Target, the bacterial ribosome-associated translation inhibitor RaiA: MEKRITFKGMDHSVSIENFINDKLAKIEKLLLKEKGPIFFDIVMNMEHSSKLSDVEIRINGPHFSLVAHDQEREMYSAIEKTIDKMAKEITKMKDKRRDEERNGDSYKSA

Starting nanobody: QVQLVESGGGLVQVGGSLRLSCVVSGSIFSLANVGWYRQAPGKRREMVADIYTAGYTYYAGSVKGRFTISRDNAKKTSYLQMNNVKPEDTGVYYCRLVRFTSYWGQGTQVTVSS

Predicted structure:
């Protein structure tokens, strides 16, 4: 799985990068059965006027597209909330696929 | 509830150009990757081009440098610009949306004549 991590409105932080990579490892485990290649795009933005930390995570593969974002006053909290939202999106995807399999539909492309 | 309508197919001369459009109903468009696939008679449906929500594009080797995929989220439309077309580009072209599962259009015929 390939990752792109972007810092906006802030300097690069090894501590933040290590923290989000640790949290993303749990997300990667939830996606182990997915066909690759899988791409992670993470944008961390510090809004100077509002002083809010904004995190967006996009995860894309041949058979899915997932996006989650959140804002918090603290970057570590924004990351945690966005990771939790992404885990919920993965659950929604698995539930939708299960429902379509019950109805005889195929979620995979040819 | 989600509908995809391809258009722009037809007859085109070898070496010519054609632009396909895929118009999507519903707000799901901005959350989904878009793909263009094609199927010639007696062959399997094959990927032609993909454009992800993050903006990355991918092309089959047989069309790289000749075809360009794009998307306009405001119009909920994807385009496939086909340049320098070849006889082997003949087939039914399908638009695909991918979010949790896939949604397919009914296809548009492209015929390349010599």
């Amino acid at each position: 799985m390939e990752k792109r991590i972007t810092f906006k409105g802030m300097d690069h932080s090894v501590s933040i990068e290590n923290f989000i990579n640790d949290k993303l490892a749990k997300i990667e485990k939830l996606l182990l059965k997915e066909k690759g290649p899988i791409f992670f795009d993470i944008v961390m933005n510090m809004e100077h006027s509002s002083k809010l930390s904004d995190v967006e995570i996009r995860i894309n593969g041949p058979h899915f597209s997932l996006v989650a974002h959140d804002q918090e006053r603290e970057m570590y909290s924004a990351i945690e909330k966005t990771i939790d939202k992404m885990a919920k999106e993965i659950t929604k995807m698995k539930d939708k696929r299960r429902d379509e399999e019950r109805n005889g539909d195929s979620y995979k492309s040819a | 509830q989600v509908q995809l309508v391809e258009s722009g197919g037809g007859l085109v001369q070898v070496g010519g150009s054609l632009r396909l459009s895929c118009v999507v109903s519903g707000s799901i468009f901005s959350l989904a990757n878009v793909g263009w696939y094609r199927q010639a008679p007696g062959k399997r449906r094959e990927m032609v081009a993909d454009i992800y929500t993050a903006g990355y594009t991918y092309y089959a080797g047989s069309v790289k440098g000749r075809f360009t995929i794009s998307r306009d989220n405001a119009k909920k439309t994807s385009y496939l610009q086909m340049n320098n077309v070849k006889p082997e580009d003949t087939g039914v072209y399908y638009c695909r949306l991918v979010r949790f599962t896939s949604y397919w259009g009914q296809g548009t015929q492209v015929t390349v004549s010599s």

The site spans a strand surface of the target, including Phe39, Asp41 and Arg58 to Val67, and a helix running through Glu89 to Glu100. The nanobody's CDR1 and CDR2 loops meet the strands, while CDR3 also reaches the helix and the tail beyond it. Numbering is sequential along each chain, not by an antibody scheme. All structures and binding effects here are computed, not measured.

The starting nanobody is the first working design. What does F100W, in CDR3, do to it?

Prediction: Binding weakens. The binder's Phe100 lies against target Leu66, Lys92, Met93 and Lys96. Tryptophan keeps the helix contacts but loses Leu66, suggesting that its larger ring fits less well between strand and helix.

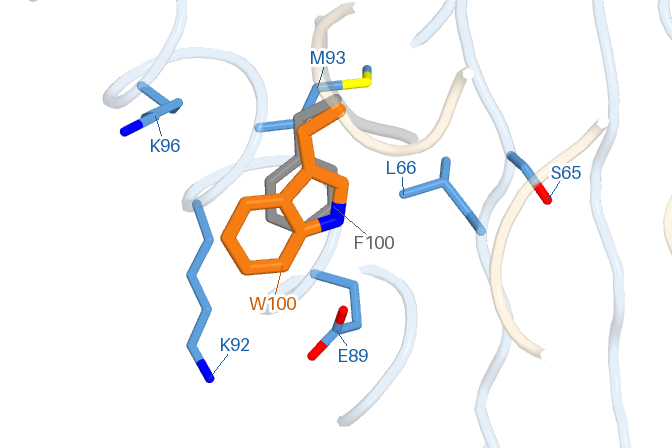
F100W near target Leu66, Lys92, Met93 and Lys96, with the old side chain gray, the new one orange and target residues blue. In every panel, a dashed line is a polar contact in that particular model; only those that persist from model to model count as bonds in the text.

How does S102D, further along CDR3, fare?

Prediction: The score is essentially unchanged, so the binder keeps Ser102. Serine only grazes target Tyr107, and aspartate finds no lasting partner. The binder's Trp104 also loses contact with target Ser109, apparently at little cost.

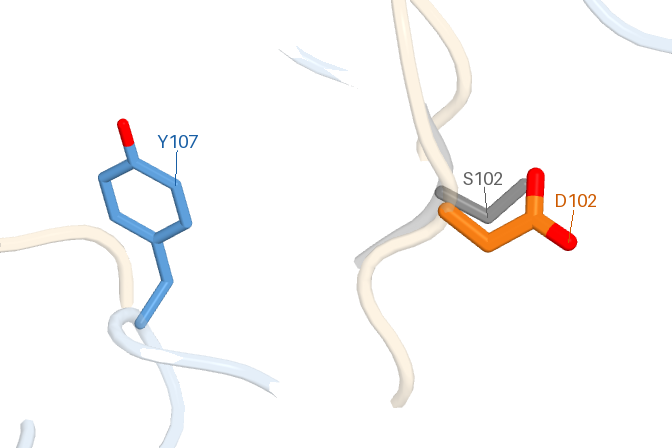
S102D beside target Tyr107.

What happens with Y52R/S102G, in CDR2 and CDR3?

Prediction: A large loss. The binder's Tyr52 normally rests on target Phe39 and Asn60, but this variant cannot be placed reliably, so its contacts are unknown. Removing that ring is a plausible cause, though the glycine may contribute.

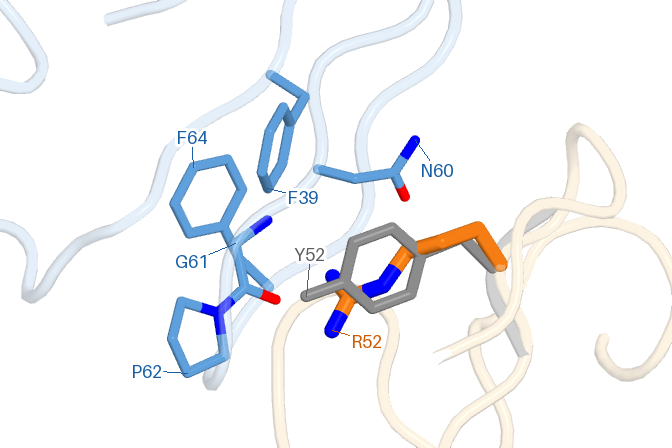
Y52R, with the variant laid onto the earlier pose, near target Phe39 and Asn60.

How does the CDR2 mutation T53Y compare?

Prediction: It is inferior by the score. Threonine hydrogen-bonds to target Arg58, whereas tyrosine only leans against it, and the binder's Tyr56 stops packing on target Asp41. A small hydroxyl side chain seems to suit this polar spot better.

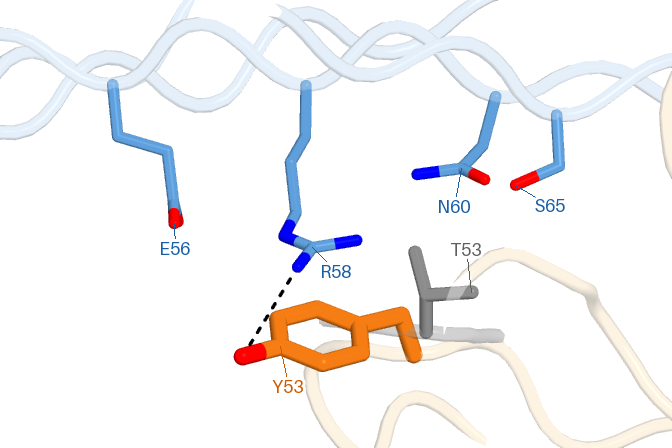
T53Y near target Arg58, Asn60 and Ser65.

What does F100Y do in CDR3?

Prediction: It strengthens binding and becomes the working design. Tyrosine preserves the packing on target Leu66, Lys92, Met93 and Lys96, and the backbone hydrogen bond to target Arg97. Its hydroxyl adds a hydrogen bond to target Glu89, the likely source of the gain. The binder's Thr101 also settles against target Lys96.

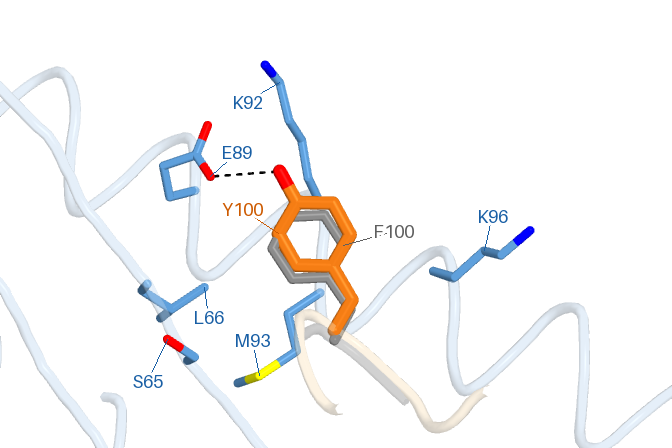
F100Y among target Leu66, Glu89, Lys92, Met93 and Lys96.

What follows from Y56L/R99T, in CDR2 and CDR3?

Prediction: Binding weakens greatly. Leucine keeps Tyr56's contact with target Phe39 but gives up target Arg4 and the hydrogen bond to target Asp41. Threonine retains Arg99's backbone pairing with target Ser65 but cannot form its salt bridge to target Glu89. Either loss could matter.

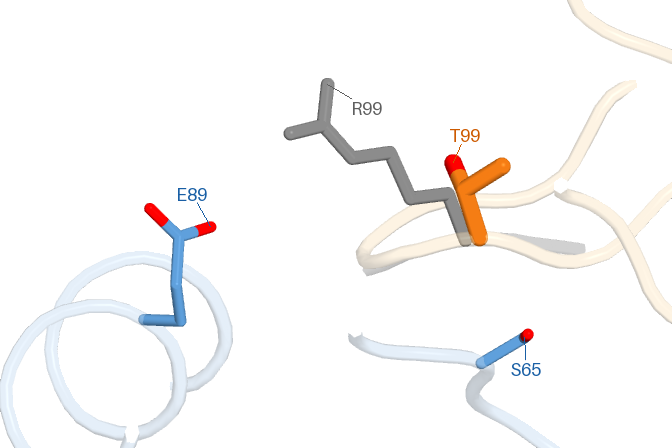
R99T near target Ser65 and Glu89.

How does Y100H, in CDR3, perform?

Prediction: It is far inferior by the score. Histidine still hydrogen-bonds to target Glu89, but loses the packing on target Lys96 and the backbone bond to target Arg97. The binder's Arg99 salt bridge goes too. Reaching the glutamate is evidently not enough, and the smaller, more polar ring may seat the loop poorly.

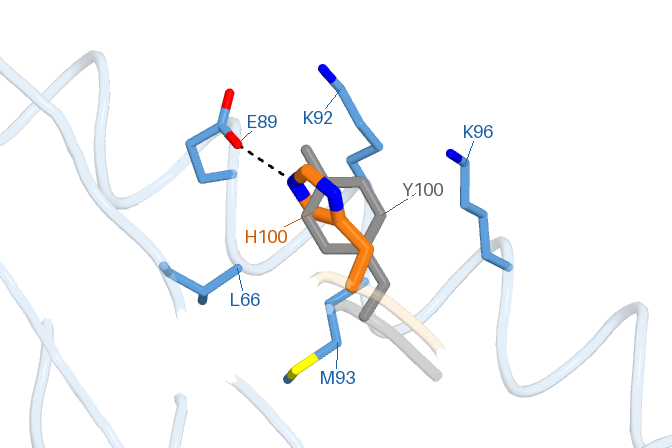
Y100H near target Leu66, Glu89 and Lys96.

What is the effect of V98D, also in CDR3?

Prediction: A large loss. Valine sits against target His63 and Phe64, while aspartate keeps only His63. The binder's Arg96 also loses its hydrogen bond to the backbone of target Pro62. Placing a charge against this ring-lined patch is probably costly.

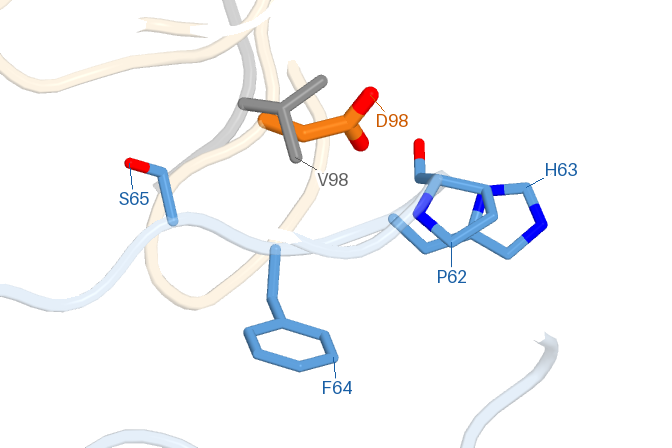
V98D beside target His63 and Phe64.

Where does Y52F/R96H, spanning CDR2 and CDR3, lead?

Prediction: To much weaker binding. Phenylalanine maintains the packing on target Phe39 and Asn60 and adds Gly61. The shorter histidine, however, loses Arg96's hydrogen bonds to target His63 and the Pro62 backbone. That makes R96H the likelier cause, although it is not tested alone.

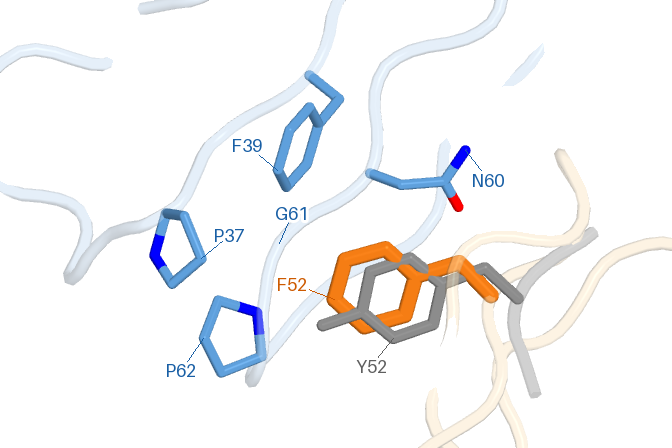
Y52F near target Phe39, Asn60 and Gly61.

What about Y52T/Y58V, both in CDR2?

Prediction: This variant is far inferior by the score. Both binder tyrosines lie against target Phe39. Threonine touches only target Asn60, and valine has no stable contact. The small replacements probably leave too much of the hydrophobic Phe39 ring uncovered.

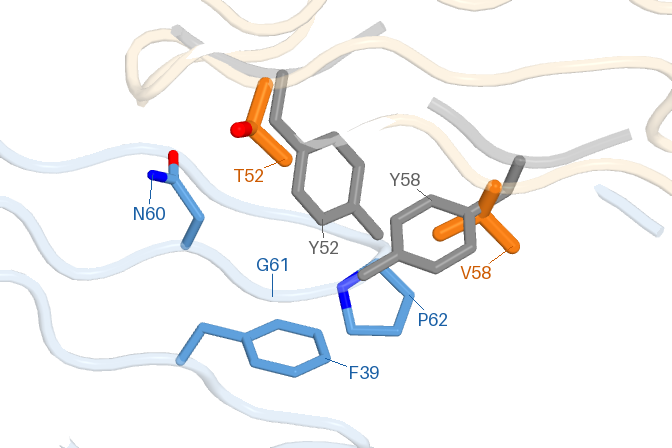
Y52T/Y58V near target Phe39 and Asn60.

How does another CDR2 pair, T53S/Y56R, fare?

Prediction: A gain, and both mutations enter the working design. Serine keeps the hydrogen bonds that threonine makes here to target Arg58 and Asn60, and adds one to target Ser65. Arginine still lies on target Phe39 and turns the hydrogen bond with target Asp41 into a salt bridge, despite the like charge of target Arg4 nearby. The binder's Leu31 also gains packing on target Val67. The credit cannot be divided between the mutations.

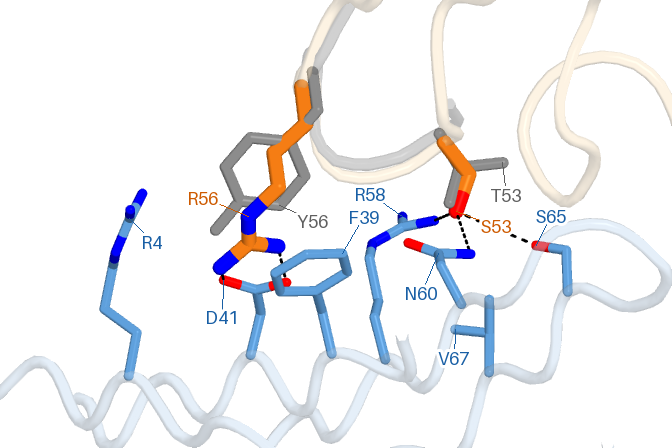
T53S/Y56R near target Arg4, Phe39, Asp41, Arg58, Asn60 and Ser65.

What does A54G/Y100T, in CDR2 and CDR3, bring?

Prediction: A large loss. Of Tyr100's broad footprint, threonine retains only target Met93. Glycine gives up alanine's contact with target Asp41, and the binder's Arg56 loses its salt bridge there. Both loops lose contacts, so both mutations may be responsible.

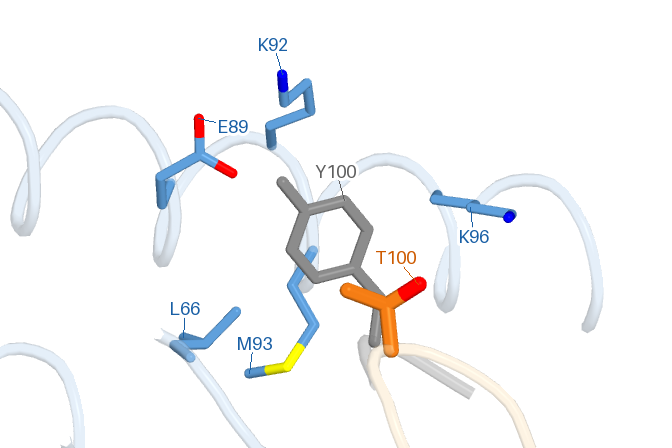
Y100T near target Leu66, Glu89 and Met93.

How do the adjacent CDR3 mutations Y100S/T101D compare?

Prediction: They weaken binding greatly. Serine, too, touches only target Met93. Aspartate forms a salt bridge with target Lys96, but faces the like charge of target Glu100, to which threonine hydrogen-bonds. The new bridge apparently cannot offset that repulsion and the missing ring.

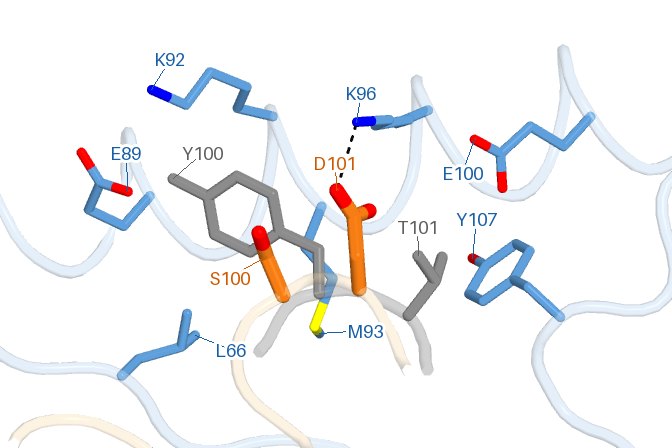
Y100S/T101D near target Met93, Lys96 and Glu100.

What happens with L31F/Y52E, in CDR1 and CDR2?

Prediction: The variant is inferior by the score. Like leucine, phenylalanine packs on target Val67 and bonds through its backbone to target Ser65. Glutamate loses Tyr52's contact with target Phe39 and puts a negative charge near target Asp41, which makes Y52E the more probable cause.

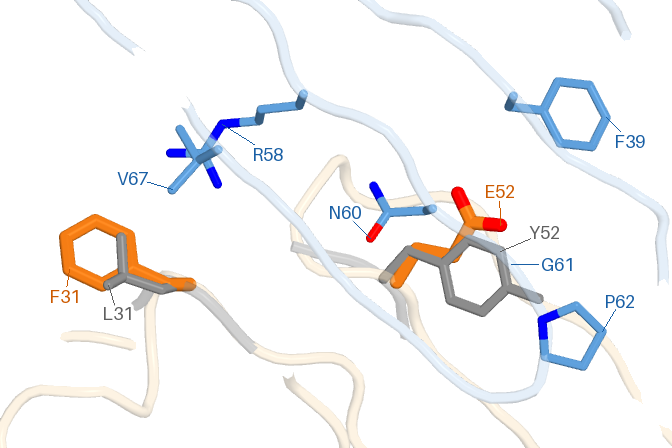
L31F/Y52E near target Phe39, Asn60 and Val67.

What is the result of R56G/R99Y, in CDR2 and CDR3?

Prediction: No clear change, and the working design stays as it is. Glycine abandons Arg56's contacts, including the salt bridge to target Asp41 and the unfavorable approach to target Arg4. Tyrosine keeps the backbone pairing with target Ser65 but drops the bridge to target Glu89. The contacts do not readily explain the tie, though it suggests neither bridge is essential.

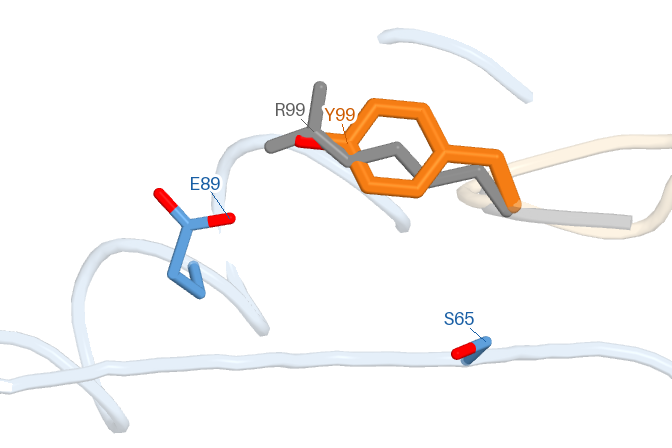
R99Y near target Ser65 and Glu89.

And how does R99Y/T101I, within CDR3, perform?

Prediction: It is superior by the score, and both mutations are kept. Tyrosine again preserves the backbone pairing with target Ser65 without the salt bridge. Isoleucine gives up threonine's hydrogen bond to target Glu100, but stays against target Lys96, Arg97 and Glu100 and reaches Tyr107. The carbon stems of those long charged side chains can suit a hydrophobic partner, although neither mutation is tested alone.

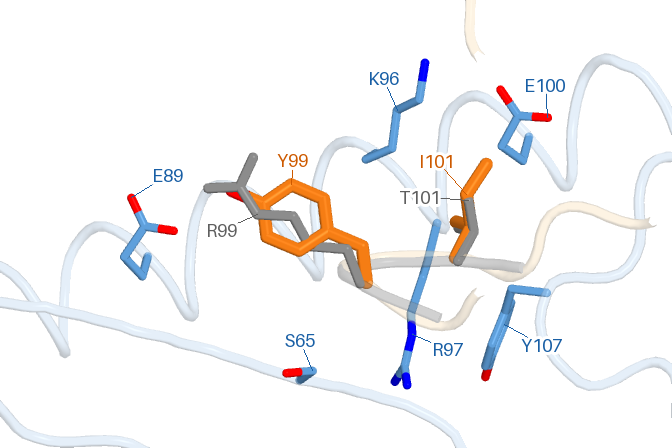
R99Y/T101I near target Ser65, Glu89, Lys96, Arg97, Glu100 and Tyr107.

The best design overall carries T53S/Y56R/R99Y/F100Y/T101I and is predicted to bind far more strongly than the start.

Final nanobody: QVQLVESGGGLVQVGGSLRLSCVVSGSIFSLANVGWYRQAPGKRREMVADIYSAGRTYYAGSVKGRFTISRDNAKKTSYLQMNNVKPEDTGVYYCRLVYYISYWGQGTQVTVSS

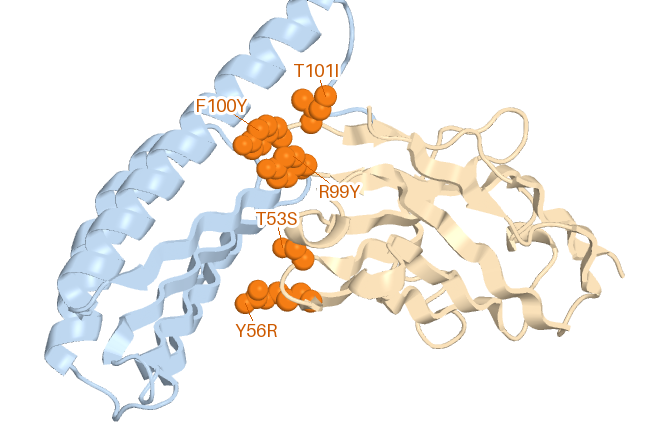
The final complex, target pale blue and binder pale orange, with side chains that differ from the start as orange spheres.

Against this target, the predictions favor a CDR3 anchored by tyrosine at binder position 100, filling the space between target Leu66 and the helix while hydrogen-bonding to target Glu89. They favor hydrophobic side chains at binder positions 98 and 101, and a long hydrogen-bond donor, arginine, at 96. Binder position 99 pairs through its backbone and can carry tyrosine.

In CDR2, the predictions favor aromatic rings at binder positions 52 and 58 to cover target Phe39, and a small hydroxyl side chain at 53 facing target Arg58, Asn60 and Ser65. Arginine at binder position 56 complements target Asp41 but appears dispensable. They disfavor a larger or smaller side chain than the six-membered ring at binder position 100, bulk at 53 and a negative charge at 98. With less certainty, since these come from paired mutations, they also disfavor a charge at 52 or an acid at 101.